Swapping side chains on a nanobody against ribonuclease P protein

The target is the protein component of bacterial ribonuclease P, the enzyme that trims the 5′ ends of precursor tRNAs. The site combines helical surface with neighbouring loops and strands.

Target sequence: MAGRKPLGISKEMRLRQRADFLAVQANGRKLHGRHILAIARKRTTPDLAGRLGLTVTKKVGNAVVRNRIRRMLREWLRTNGWVPTGWDMVLIAKDTAAVQLHPSDFTTDLTQILRHLS

Starting nanobody: QVQLVESGGGLVQAGGSLRLSCAASGATSSLREMTWFRQAPGKEREFVAAVNVILGFTTYLPSVKGRFTISRDNAKNTVYLQMSSLKPEDTAVYYCGGYALDPKNPKNLKFYWGQGTQVTVSS

Co-folded model of the target and the binder:
Amino acid sequence: MAGRKPLGISKEMRLRQRADFLAVQANGRKLHGRHILAIARKRTTPDLAGRLGLTVTKKVGNAVVRNRIRRMLREWLRTNGWVPTGWDMVLIAKDTAAVQLHPSDFTTDLTQILRHLS
Amino acid sequence: QVQLVESGGGLVQAGGSLRLSCAASGATSSLREMTWFRQAPGKEREFVAAVNVILGFTTYLPSVKGRFTISRDNAKNTVYLQMSSLKPEDTAVYYCGGYALDPKNPKNLKFYWGQGTQVTVSS
């Protein structure tokens, strides 16, 4: 074994447990953007990767619109730098996220959010 | 795929300084985050510092913030960990890690580790 530990944007890099979502939302630091609210919490136990949760409620749009928003946010983070190691972050889409057409439309929000986690 | 090689470890007295290097080779344009972890005997591997390769933002383990600095030389595909004010509790094997786009599935990230470099801080 060469000491490699291959990880993707798999379930290991995503918040999957309802309890983890609730813990971040209840105790995390809120970071506001124009189209996105981020809530982020440092993990108490070391972990190899940051974890992402996405919340897009039905009031934002139908299933097609909600899935498009999720894809755009994941794509932006994948290409510009994932949730920093040691953090759990939930992104909550605001209503104005529904009119955004490309991942780059979230650059201002997500760059400011990531800067504040530094 | 990406290969990571650490160097710069050694023995140093408490209060001293060391600079660790992590040279990346292979598909380095796919790198998105580079990290330092450490593992002391009998302890779990611990995150130390990370740098976002695209945006340049850094994060640190609280106990090393202000003493350690992670930086990157983009031209050399090399990440550094400048360690100062070293304490005996910093003694560990230090590993360089990296998250890169998966060449088989670029929607995913793959994680790569180096082999580690020993840092020993004597009192």

Numbering runs sequentially along each chain, not by an antibody scheme. All structures and binding changes here are computed, and none is confirmed by measurement. Every swap is in the nanobody and is made on the reference, the best design so far.

1. I54→S changes a CDR2 residue that packs against target N80. Is the variant expected to keep, gain or lose binding? Result: it is likely to lose a great deal. No reliable pose emerges, perhaps because serine is too small to cover N80.

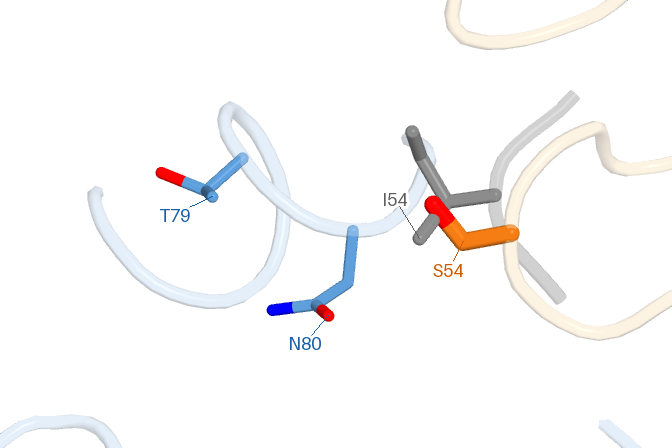
I54→S beside target T79 and N80, with the old side chain gray, the new one orange and target residues blue. The close-ups each come from a single predicted structure, whose polar contacts are dashed; the text follows the consensus of the predictions, so the two can differ.

2. F57→Y alters the CDR2 ring resting on target T111, L114 and R115. True or false: variant and reference are predicted to bind about equally? Result: false; the variant is predicted to bind far worse. Its placement is uncertain, but the added hydroxyl may be hard to accommodate against this helix.

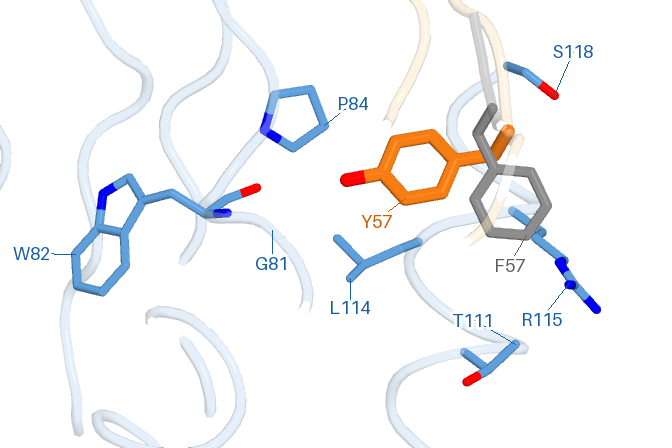
F57→Y with target residues including T111, L114 and R115.

3. Y99→F changes a CDR3 residue lying against target L7, M13 and A49. Is the variant predicted to bind more strongly? Result: no, it appears to bind more weakly. F99 keeps only the packing on A49, so the hydroxyl may help seat the ring in this pose.

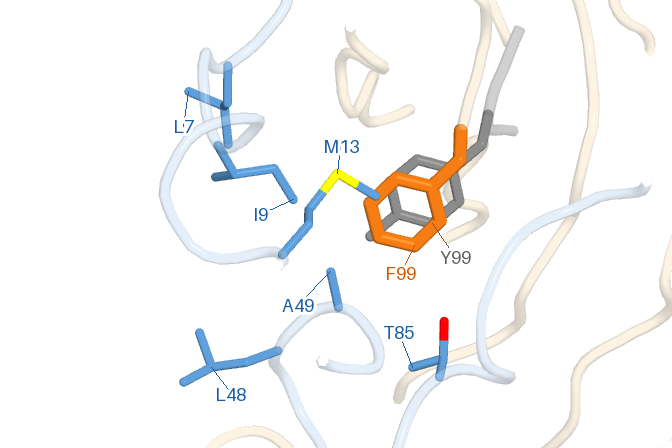
Y99→F with target residues including L7, M13 and A49.

4. I54→Y puts an aromatic ring where isoleucine meets target N80. Should we expect binding to hold, rise or fall? Result: it is expected to fall steeply, with no dependable pose. Since serine also fares badly, the position seems to suit a medium-sized aliphatic group.

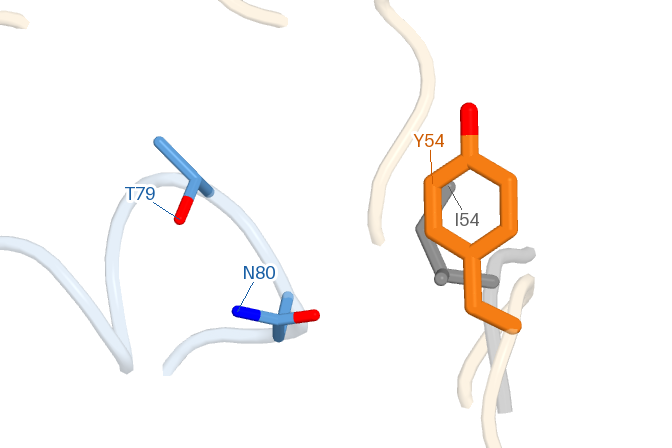
I54→Y near target T79 and N80.

5. I54→P/L55→I/Y99→F spans two loops. I54 packs on target N80, L55 grazes target W76, N80 and L114, and Y99 lies on target L7, M13 and A49. True or false: predicted binding stays about the same? Result: false; it is predicted to be far worse, and the pose is unresolved. Proline may distort CDR2, but blame cannot be assigned to one swap.

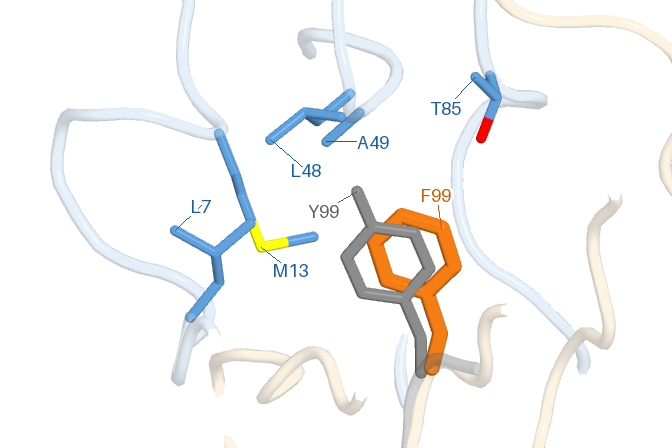
Y99→F overlaid on the reference pose, near target L7, M13 and A49.

6. Y99→F/P106→Q/N108→T lies wholly in CDR3. Y99 has the same contacts, the P106 backbone hydrogen-bonds to target R78, and N108 brushes target G8, I9 and R78. Is stronger binding predicted? Result: no, it appears much weaker, with no trustworthy pose. The drop exceeds that of Y99→F alone, so the other swaps probably contribute, perhaps by reshaping the loop.

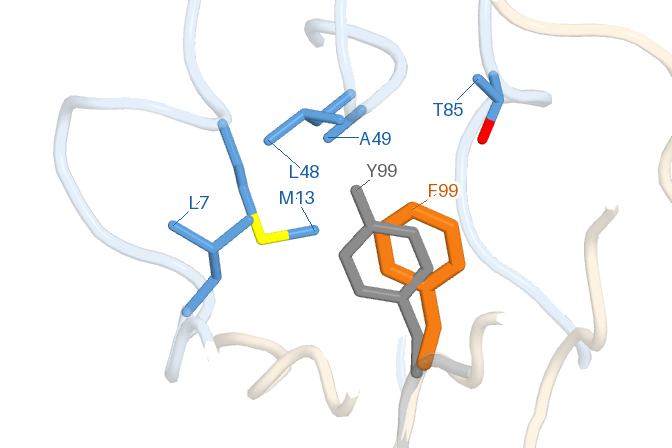
Y99→F from this variant on the reference pose, with target L7, M13 and A49.

7. N108→V replaces that light contact with target G8, I9 and R78. Is binding likely to be kept, gained or lost? Result: a large loss is predicted, and the nanobody cannot be placed reliably. Such slight contacts do not explain it, though a branched side chain might disturb the loop.

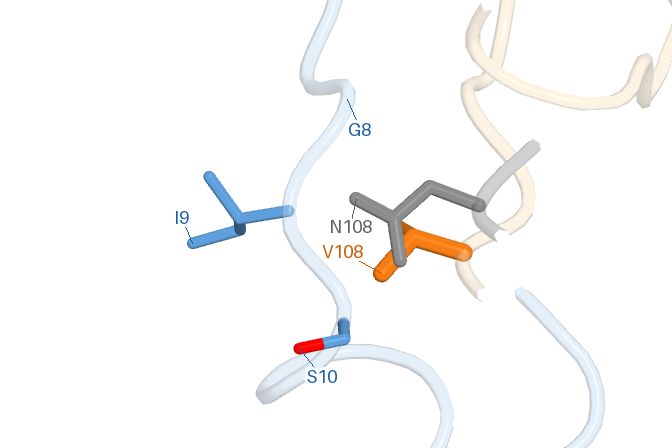
N108→V beside target G8, I9 and S10.

8. R32→N shortens a CDR1 residue that hydrogen-bonds to the backbone of target T79. True or false: the two designs are expected to bind about equally? Result: false; predicted binding is far worse, without a settled pose. Asparagine can donate hydrogen bonds but probably lacks the reach.

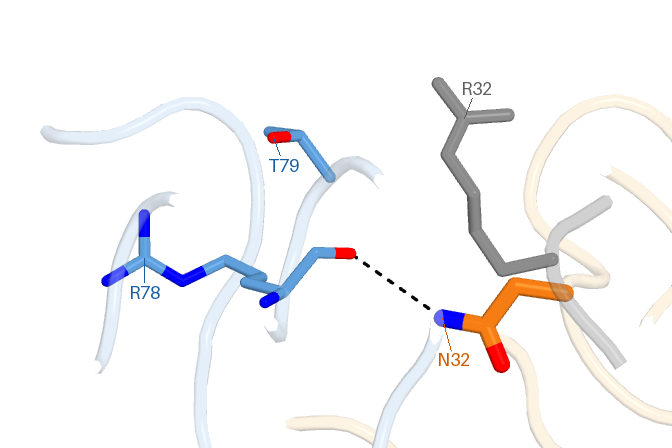
R32→N near target R78 and T79.

9. R32→G removes the side chain bonded to target T79. Does the variant bind more strongly in the prediction? Result: no, it appears far weaker and has no clear pose. Both replacements point to a need for a long hydrogen-bond donor.

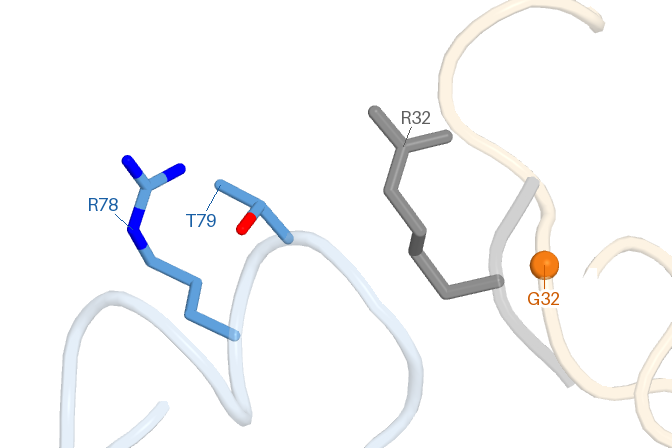
R32→G on the reference pose, beside target R78 and T79.

10. In E33→L/F57→H/K110→R, CDR1's E33 hydrogen-bonds to target T85 and its backbone, F57 rests on target T111, L114 and R115, and CDR3's K110 skims target P6 and L7. Is binding expected to hold, rise or fall? Result: it is likely to fall sharply, and no firm pose emerges. Lost hydrogen bonds and a more polar ring are both plausible causes.

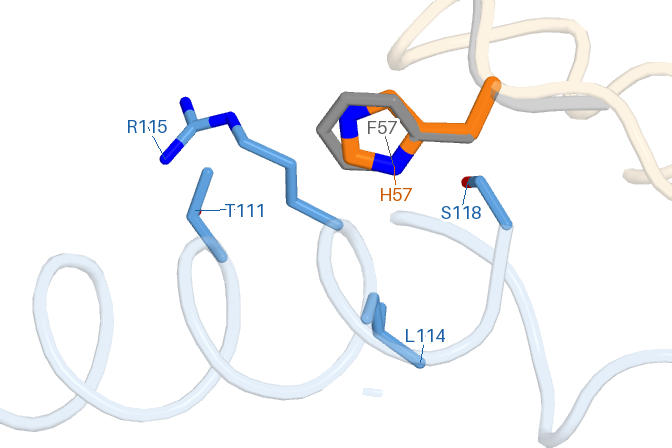
F57→H on the reference pose, with target T111, L114, R115 and S118.

11. N52→D changes a CDR2 residue that hydrogen-bonds to the backbone of target N80. True or false: predicted binding is about equal? Result: false; the variant is predicted to bind far worse, with its position uncertain. Aspartate has a similar shape but no side-chain donor, and its charge may repel a backbone carbonyl.

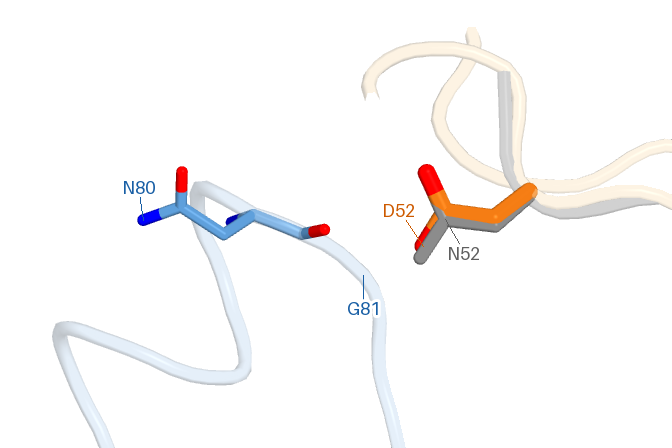
N52→D on the reference pose, near target N80 and G81.

12. T59→A trims a CDR2 residue that packs on target P84. Is the variant predicted to bind more strongly? Result: yes, much more strongly, and it becomes the reference. A59 only grazes target S118, and the pose shifts. R32 now packs on target T79 and moves its hydrogen bond to the backbone of target R78. E33 adds packing on target T85, while framework W113 leaves target R4. The gain probably comes from this reseating.

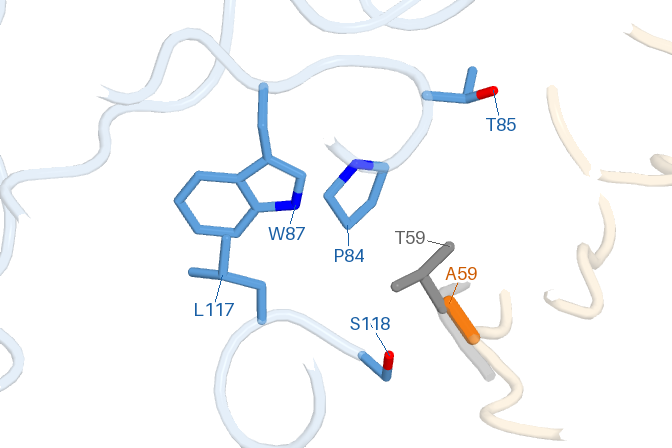
T59→A with target residues including P84, T85 and S118.

13. E33→L replaces the glutamate that packs on and hydrogen-bonds to target T85. Is binding expected to be kept, gained or lost? Result: a heavy loss is likely, and no credible pose is found. Leucine's side chain can pack but cannot hydrogen-bond, which suggests the polar contacts matter most.

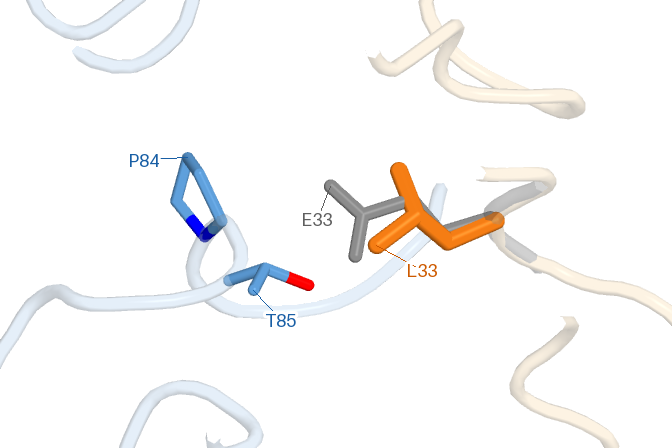
E33→L on the reference pose, beside target P84 and T85.

14. Y99→L/N108→S/F111→R changes CDR3. In the current pose, Y99 packs on target K11 and A49 and hydrogen-bonds to the backbone of target D47 and A49. N108 brushes target S10 through M13, and F111 makes backbone-to-backbone hydrogen bonds with target G8 and I9. True or false: variant and reference are predicted to bind about equally? Result: false; the variant is predicted to bind better and becomes the reference. The pose shifts again. L99 packs on target W82, S108 grazes target S10 and R78, and R111 packs on target I9 and A49 and hydrogen-bonds to target T85. R32 bonds to the target T79 backbone again, and L109 trades a backbone bond with target K11 for packing on target R78. The loop may fit better overall, but no single swap can take the credit.

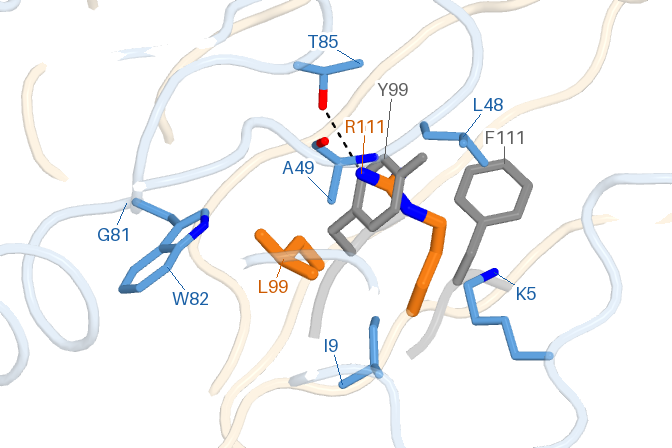
F111→R and Y99→L with target residues including I9, A49, W82 and T85.

15. A59→T restores threonine where alanine now has no steady contact. Is stronger binding predicted? Result: yes, it appears stronger, and this variant becomes the reference. T59 lightly touches target P84, T85, W87, L117 and S118, while L99 loses its packing on target W82. These contacts explain little, but the contrast with trial 12 suggests that the preference at 59 depends on CDR3 and the pose.

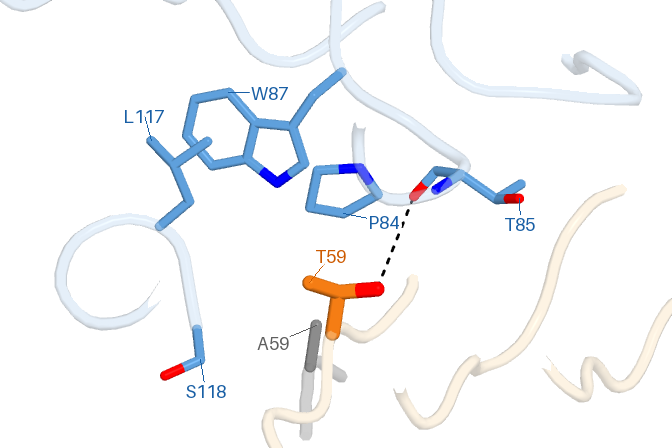
A59→T near target P84, T85, W87, L117 and S118.

16. In L55→D/P106→R/K110→R, L55 skims target W76, N80, T111 and L114, the P106 backbone bonds to target R78, and K110 makes no lasting contact. Should binding be expected to hold, rise or fall? Result: it is expected to fall a long way, with no reliable pose. A charge beside hydrophobic residues or the loss of proline's rigidity could be responsible.

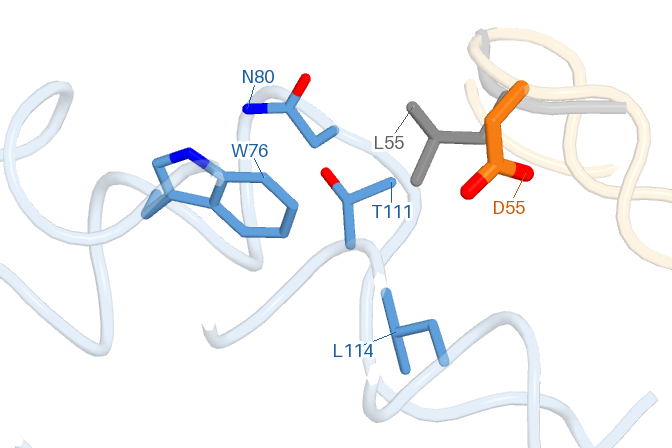
L55→D on the reference pose, with target W76, N80, T111 and L114.

17. R111→F restores phenylalanine where arginine now only grazes target I9, L48, A49 and T85. True or false: predicted binding stays about equal? Result: false; the variant is predicted to bind far worse, and the reference stands. The nanobody adopts a different pose, with F111 on target S118. Arginine seems to help set the orientation in this version of CDR3, though its light contacts do not show how.

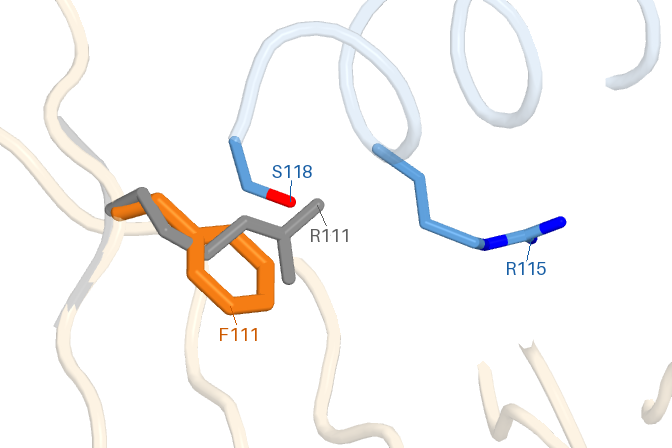
R111→F near target R115 and S118, with the old binder laid onto the new pose.

The best design comes from trial 15 and differs from the start by Y99→L/N108→S/F111→R. It is predicted to bind far better than the start, and its interface is modelled with confidence.

Final nanobody: QVQLVESGGGLVQAGGSLRLSCAASGATSSLREMTWFRQAPGKEREFVAAVNVILGFTTYLPSVKGRFTISRDNAKNTVYLQMSSLKPEDTAVYYCGGLALDPKNPKSLKRYWGQGTQVTVSS

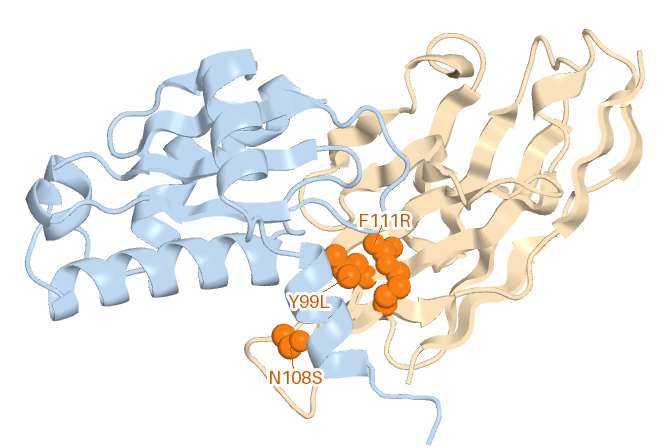
The final complex, with the target pale blue, the nanobody pale orange and the changed side chains as orange spheres.

What does this target want? The predictions favor polar side chains that reach its exposed backbone: a long donor, R32, for target T79, a neutral amide, N52, for target N80, and an acceptor, E33, for target T85. Around these they favor nonpolar packing, with I54 on target N80 and F57 on target T111, L114, R115 and S118. Framework F37 and F47 also cover target T85, though neither is varied here.

In CDR3, L101 and the P106 backbone meet target R78, and L109 packs on target M13, R78 and W82. The predictions favor R111 alongside L99 and S108, with threonine at 59 in that setting. They argue against shortening R32, making 33 hydrophobic, placing an acid at 52, greatly resizing I54, adding a hydroxyl to F57 or putting valine at 108. Even lightly touching residues can change predicted binding, so judge each swap in the design that will carry it.